# Nanobody against a Phycisphaerae anti-sigma factor antagonist

The target is an anti-sigma factor antagonist from Phycisphaerae, possibly one domain of a longer protein. Proteins of this family typically help control transcription by binding an anti-sigma factor. The binder is a nanobody, and residues of both proteins are numbered sequentially along the chains shown.

Nothing on this page has been made or tested in a lab: the structures and the binding outcomes are all computed.

Target sequence: MNDRTPLKVTTSDHDGARVLHPQGEIGYQEAPEFRTFVRAAFDAKPRAVVVDLGGVAYMGTPGVATLVEGLQISKRVGIPLVVAAMNDRVRAIFEIARLHTVFKIAASVDEAVKP

Starting nanobody: QVQLVESGGGLVQAGGSLRLSCAASESIRSFIGVGWFRQAPGPEREFVATIMMEDGDTYYRNSVKGRFTISRDNAKNTVYLQMNNMKPEDTAVYYCAALVLDEDEDGELKVYWGQGTQVTVSS

Here is the predicted structure of the unmutated complex.
Amino acid sequence: MNDRTPLKVTTSDHDGARVLHPQGEIGYQEAPEFRTFVRAAFDAKPRAVVVDLGGVAYMGTPGVATLVEGLQISKRVGIPLVVAAMNDRVRAIFEIARLHTVFKIAASVDEAVKP
Amino acid sequence: QVQLVESGGGLVQAGGSLRLSCAASESIRSFIGVGWFRQAPGPEREFVATIMMEDGDTYYRNSVKGRFTISRDNAKNTVYLQMNNMKPEDTAVYYCAALVLDEDEDGELKVYWGQGTQVTVSS
């Protein structure tokens, strides 16, 4: 990965769970678009929302803030949010910042989508 | 760039104590937090403990709660891990890592790692 990878987000459905697949980096410039996808995922009223971080090489403060906003929506509407497939760099950010104590975290999307 | 140097590792008998130090090249007051991680023979580092620099709040992996204490000395730019009542399963290379916000960039979060210090607990 050179300087920055443009953000691309795709969605998929697994047994009523809505899965977001962001690819690239989620910094200040990318966060507004990512937030739109997160909100839309909850608006679809799925069984659960899963954010697949397997394609995310880098996450800045605005990306983390967007996930925290997603957690707030999750609690308000009663739809679980699961964060999945973090690489070592992103996982270390979560663990140092204690975010692993507030998010549901799965090692893979397959685990995250299990009923 | 932030540099971290761990020290204090070594050989200890089961039930013994060690104190690890993580000395930073810059003021730790500016960090978001500092964590300790460890890697035994195996594929991944595992989380041990973290301290948040703003308020000093701490969090520990369940298996070390009550035995390990993370602390800091802002004047010495050093974070410590006091390890008491050590067990053979605590044997690992221990790493400190600092989480830093790059205010000049797009809110970039960076993690800086030390080179590690070996801890061996004999039965």

## The site and the starting interface

The target site combines a helical surface (Ala92, Ile93, Glu95, Ile96, Ala97, His100) with nearby loops (Arg4, Glu25, Tyr58 to Gly60, Arg98). It is greasy in the middle, with charges around it.

In the starting model, binder Phe37, Phe47 and Leu99 cover the helix. CDR2 contributes Thr50, which hydrogen-bonds to the backbone of target Ile96, along with Asp57 and Tyr59 near target Arg98. CDR3 places Leu109 against target Gly60, Thr61 and Ile93, while Asp106 pairs with target Arg4 and Glu108 with target Arg89.

Each round below starts from the best design so far.

## Round 1: Leu101 to His with Val111 to Thr

Both residues are in CDR3. Leu101 grazes target Thr61, and Val111 rests against target Ala92.

The double variant's predicted binding to the target parallels that of the best design so far, which stays unchanged. His101 still only grazes Thr61, and Thr111 has slight contact with target Ile93 and Ile96. Binder Glu108 trades its salt bridge with Arg89 for a hydrogen bond to Tyr58. One possible reading is that these small losses and gains cancel.

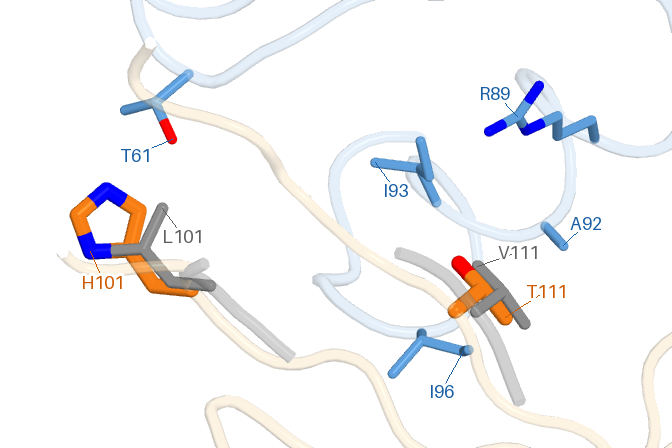
Leu101 to His and Val111 to Thr near target Thr61, Ala92, Ile93 and Ile96, with the old side chains gray, the new ones orange and the target's residues blue. Only one of the repeated predictions is pictured each time, with dashes for its possible hydrogen bonds; some don't hold up in repeat predictions, and the text doesn't count them.

## Round 2: Glu105 to Arg

Glu105, in CDR3, has no steady contact with the target.

Glu105 to Arg is predicted to be favorable for binding the target, and it becomes the best design so far. Arg105 makes only slight contact with target Tyr58, and binder Met52 loses its packing against Arg98. These contacts don't explain the gain.

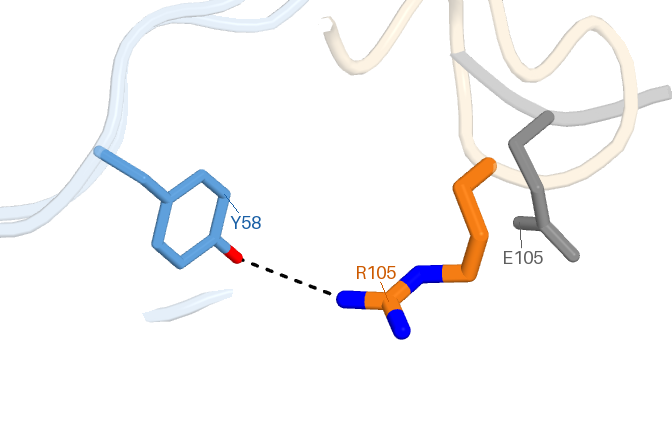
Glu105 to Arg, with target Tyr58.

## Round 3: Glu108 to Arg

Glu108, also in CDR3, lies against target Tyr58. This substitution reverses its charge.

In this model, Glu108 to Arg appears to leave the binder better at binding the target, and it is carried forward. Arg108 keeps the Tyr58 contact and adds a salt bridge with target Glu25. A positive side chain probably suits this spot because it faces an acidic residue.

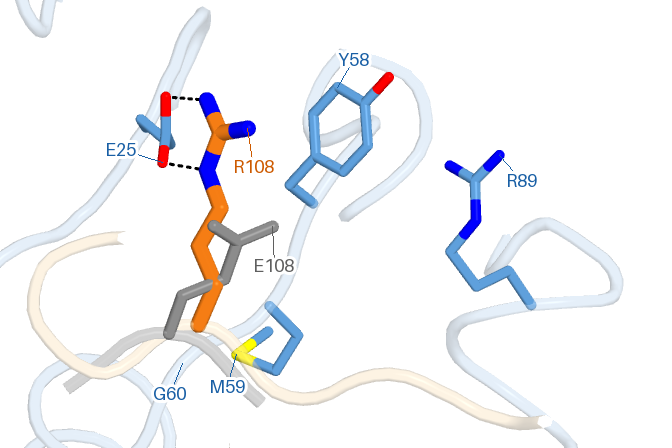
Glu108 to Arg, with target Glu25, Tyr58 and Arg89 among the residues drawn.

## Round 4: Met53 to Trp with Asp106 to Gly

Met53, in CDR2, has no steady target contact. Asp106, in CDR3, forms a salt bridge with target Arg4.

I'd call this pair a loser for predicted binding to the target, and the best design so far stays as it was. Trp53 finds no steady contact either. Gly106 gives up the salt bridge but forms a backbone-to-backbone hydrogen bond with target Tyr28, and Arg108 gains a salt bridge with target Asp3. The contacts alone don't account for the drop, and the pair doesn't show which substitution is responsible.

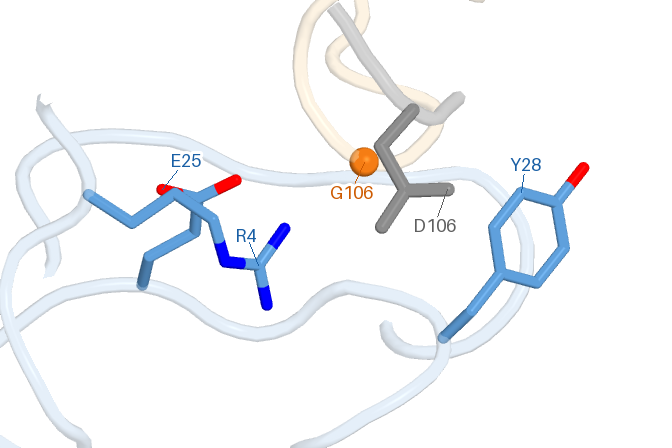
Asp106 to Gly, with target Arg4, Glu25 and Tyr28.

## Round 5: Gly33 to His with Asp57 to Glu

Gly33, in CDR1, sits lightly against target Ile96. Asp57, in CDR2, forms a salt bridge with target Arg98.

Honestly, this double mutant looks like a large step backward in the predictions, and it is dropped. The model can't place it reliably on the target, so its new contacts can't be read. Histidine's bulk in place of glycine may be the problem, though the pair doesn't isolate it.

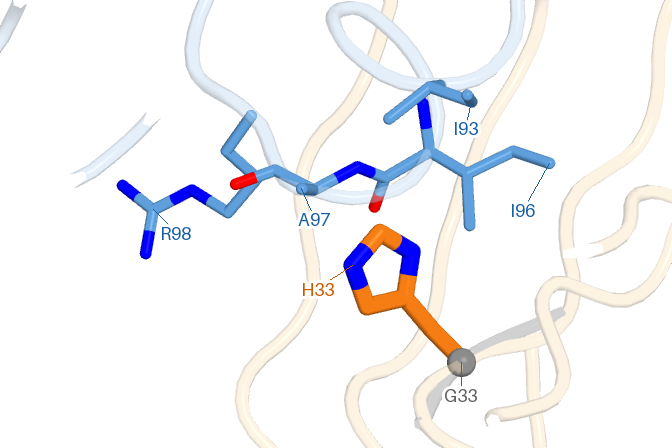
Gly33 to His laid onto the earlier design's pose, near target Ile93, Ile96, Ala97 and Arg98.

## Round 6: Leu101 to Val with Asp106 to Gly

Asp106 to Gly returns with a different partner. Leu101 grazes target Thr61, and Asp106 again holds its salt bridge with target Arg4.

The double variant's predicted binding to the target outperforms the best design so far, and it takes over that place. Val101 settles more firmly against Thr61. Gly106 again bonds backbone to backbone with Tyr28, and Leu109 now reaches target Met59. The backbone bond may make up for the lost salt bridge, but the credit belongs to the pair.

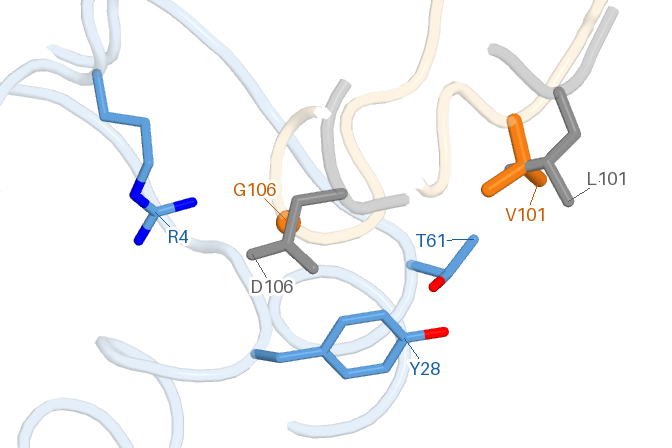
Leu101 to Val and Asp106 to Gly, with target Arg4, Tyr28 and Thr61.

## Round 7: Met52 to Arg with Asp57 to Ser

Both residues are in CDR2. Met52 rests against target Ala97, and Asp57 forms a salt bridge with target Arg98.

For binding the target, this pair is predicted to have no effect, and the best design so far stays. Arg52 puts a second positive charge near Arg98, while Ser57 keeps a hydrogen bond to that residue. That bond may partly offset the lost salt bridge.

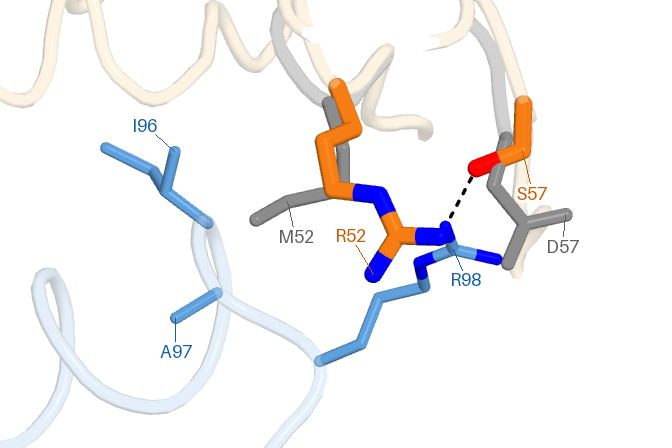
Met52 to Arg and Asp57 to Ser, with target Ile96, Ala97 and Arg98.

## Round 8: Asp57 to Ser

Here the CDR2 substitution is tried alone, again replacing the salt bridge with target Arg98.

In this model, Asp57 to Ser appears to leave the binder no better or worse at binding the target, so it isn't adopted. Ser57 hydrogen-bonds to Arg98, and binder Phe37 gains contact with target Ala92. A polar, uncharged side chain seems to be enough here.

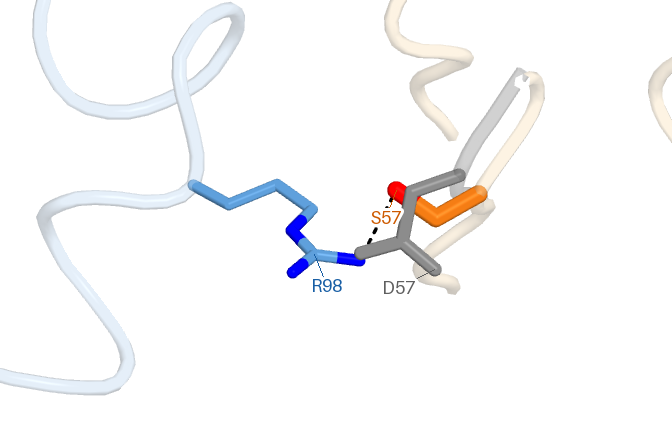
Asp57 to Ser, with target Arg98.

## Round 9: Phe31 to Leu with Gly33 to Ala

Both residues are in CDR1. Phe31 has no steady target contact, and Gly33 lightly touches target Ile96.

I'd call this pair a loser for predicted binding to the target, and it is set aside. Leu31 still makes no steady contact, while Ala33 presses more fully against Ile96. The added contact evidently doesn't bring a gain, and the pair leaves the cause open.

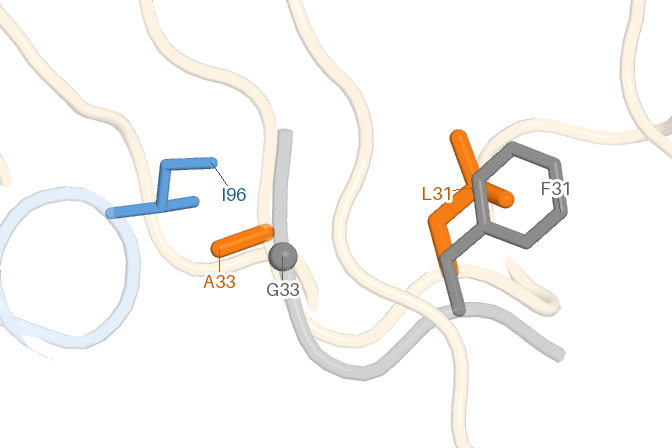
Phe31 to Leu and Gly33 to Ala, with target Ile96.

## Round 10: Gly33 to Ala

Now Gly33, with its light touch on target Ile96, changes alone.

Honestly, the Gly33 to Ala mutant looks like a step backward in the predictions, and the best design so far remains. Ala33 packs against Ile96, and binder Leu99 gains contact with target Ala97. Even one extra methyl group may crowd this spot.

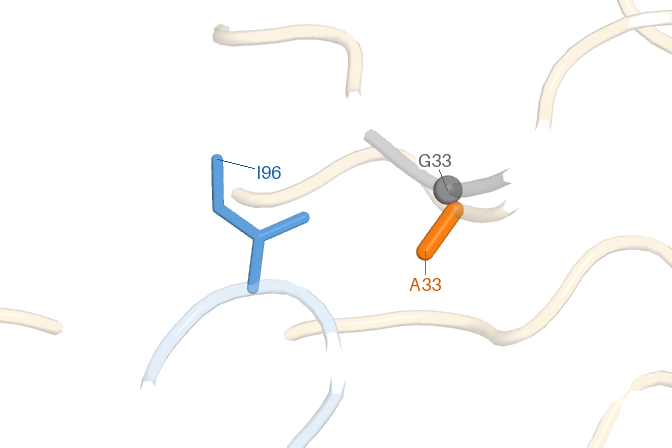
Gly33 to Ala, with target Ile96.

## Round 11: Ser30 to Gly

Ser30, in CDR1, has no steady contact with the target.

The Ser30 to Gly variant's predicted binding to the target parallels that of the best design so far, which is kept. Gly30 makes no steady contact either, so little change is expected.

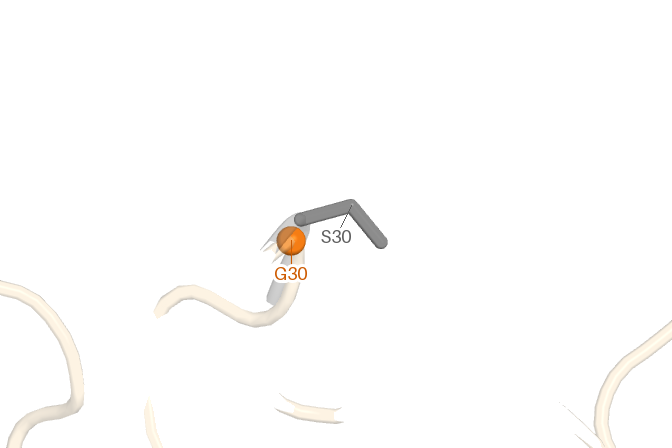
Ser30 to Gly, with no target residue close enough to be drawn.

## Round 12: Thr50 to Asp

Thr50, in CDR2, hydrogen-bonds to the backbone of target Ile96 and packs against both Ile96 and Arg98.

Thr50 to Asp is predicted to be strongly unfavorable for binding the target, and it is rejected. Asp50 gains a salt bridge with Arg98 but loses the bond and the packing at Ile96. Binder Phe47 and Tyr59 also lose contact with target His100. A charged group is probably a poor trade for a small, neutral one beside Ile96.

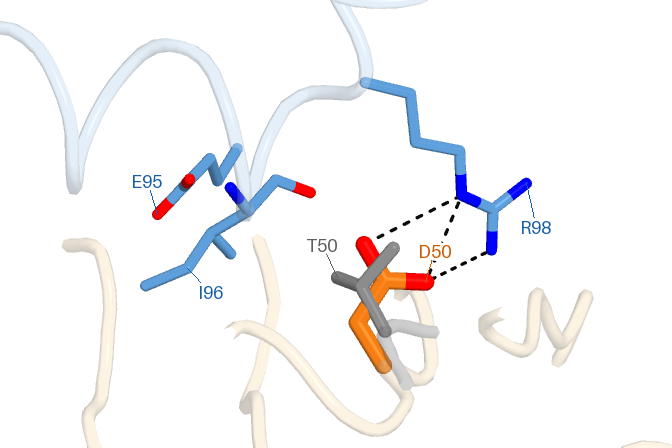
Thr50 to Asp, with target Glu95, Ile96 and Arg98.

## Round 13: Ile32 to Gly with Leu109 to Gly

Ile32, in CDR1, has no steady target contact. Leu109, in CDR3, packs against target Met59, Gly60, Thr61 and Ile93, with a backbone-to-backbone hydrogen bond to Met59.

In this model, the pair appears to leave the binder far worse at binding the target, and the best design so far stands. Gly109 keeps only a backbone hydrogen bond to Tyr58, and the backbone bonds of Gly106 and Gly107 disappear. Loss of leucine's greasy side chain is a likely contributor, though Ile32 changed too.

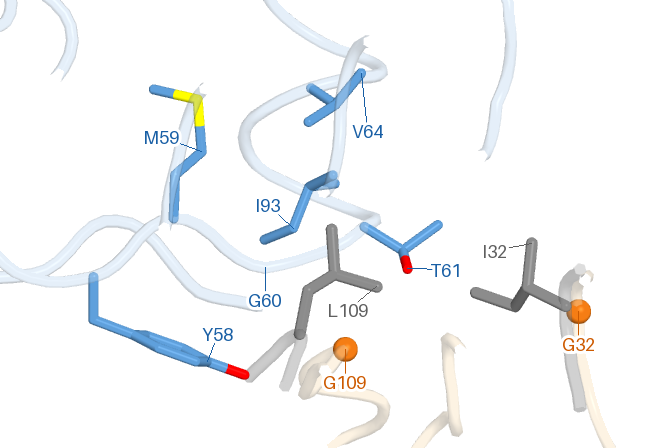
Ile32 to Gly and Leu109 to Gly, with target Tyr58, Met59, Thr61 and Ile93 among the residues drawn.

## Round 14: Phe31 to Leu

Phe31, in CDR1, changes alone this time. It has no steady target contact.

I'd call Phe31 to Leu neutral for predicted binding to the target, and it isn't carried forward. Leu31 also stays clear of the target, although binder Phe37 gains contact with Ala92. Direct contact at position 31 seems unimportant.

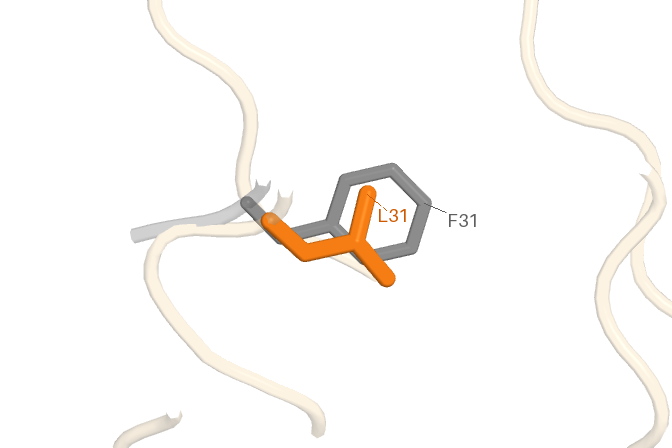
Phe31 to Leu, with no target residue close enough to be drawn.

## Round 15: Val100 to Glu

Val100, in CDR3, has no steady contact with the target.

Honestly, the Val100 to Glu mutant looks like a wash in the predictions, and the best design so far is unchanged. Glu100 makes no steady contact, which fits the absence of a clear effect.

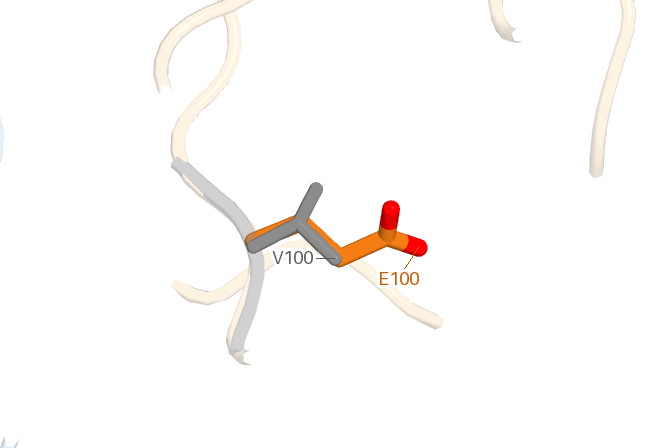
Val100 to Glu, with no target residue close enough to be drawn.

## Round 16: Arg105 to Glu with Gly107 to Tyr

Both residues are in CDR3. Arg105 now has slight contact with target Arg4 and Glu25. Gly107 bonds backbone to backbone with target Thr61.

The double variant's predicted binding to the target underperforms the best design so far, which stays in place. Glu105 loses its contacts. Tyr107 keeps the Thr61 bond, but Gly106 loses its bond to Tyr28. Restoring the negative charge at 105 may hurt, though Tyr107 could share the blame.

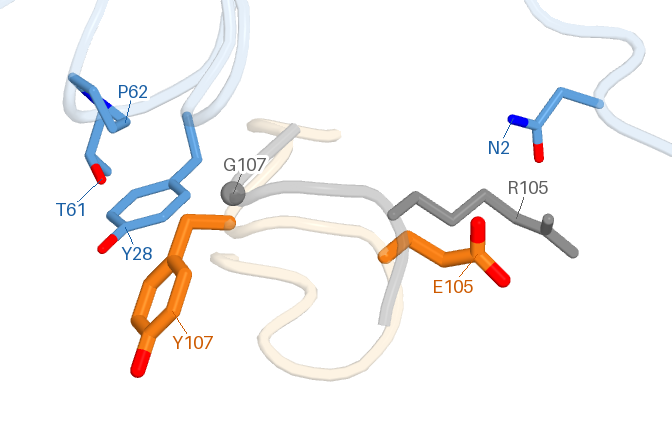
Arg105 to Glu and Gly107 to Tyr, with target Asn2, Tyr28, Thr61 and Pro62.

## Round 17: Tyr59 to Arg with Gly106 to Met

Tyr59, in CDR2, packs against target Arg98, His100 and Thr101. Gly106, in CDR3, bonds backbone to backbone with target Tyr28.

For binding the target, this pair is predicted to be strongly unfavorable, and it is not kept. The model gives no dependable placement, so the new contacts can't be read. Putting a positive charge near Arg98 is a plausible problem, but Met106 may contribute.

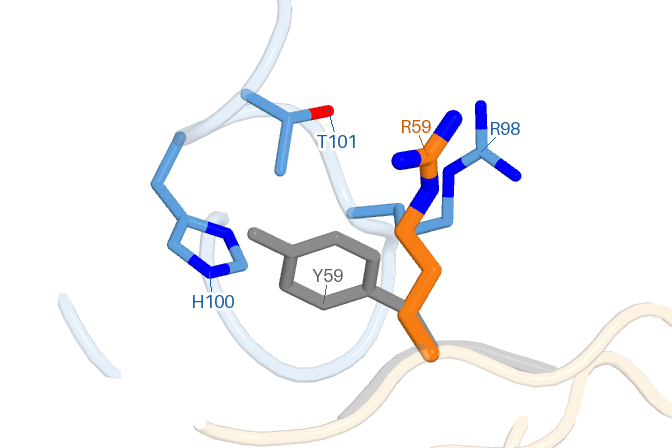
Tyr59 to Arg laid onto the earlier design's pose, with target Arg98, His100 and Thr101.

## The final design

The best design overall is the one from Round 6. It carries Glu105 to Arg, Glu108 to Arg, Leu101 to Val and Asp106 to Gly, and it is predicted to bind far better than the start.

Final nanobody: QVQLVESGGGLVQAGGSLRLSCAASESIRSFIGVGWFRQAPGPEREFVATIMMEDGDTYYRNSVKGRFTISRDNAKNTVYLQMNNMKPEDTAVYYCAALVVDEDRGGRLKVYWGQGTQVTVSS

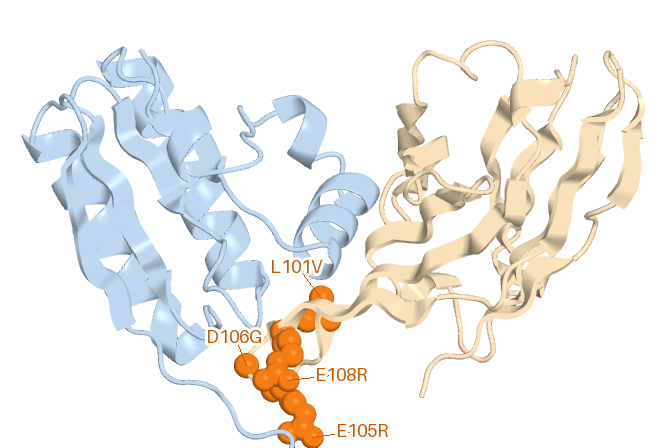
The whole final complex, with the target pale blue, the binder pale orange and the side chains that differ from the start shown as orange spheres.

## What this target wants from a binder

The predictions favor a greasy core against the target's helix, supplied by binder Phe37, Phe47, Leu99 and Val111. Leu109 extends it towards Met59 and Thr61. Replacing Leu109 with glycine goes with a large predicted loss, though only alongside a change at Ile32.

Position 50 favors a small, neutral side chain that can hydrogen-bond to the backbone of Ile96; aspartate there is strongly disfavored. Position 33 favors glycine: alanine alone is predicted to be worse, and the pair containing histidine much worse.

Near target Glu25, the predictions favor arginine at 108. Arginine at 105 also helps, though its contacts are slight. Val101 and Gly106 do well together, but their separate shares are unknown. Tyr59 is best kept, with the caution that its only replacement came with a change at Gly106.

Position 57 tolerates aspartate or serine facing Arg98. Positions 30, 31 and 100 make no steady contact, and the single substitutions tried there change little, so they offer little leverage on binding.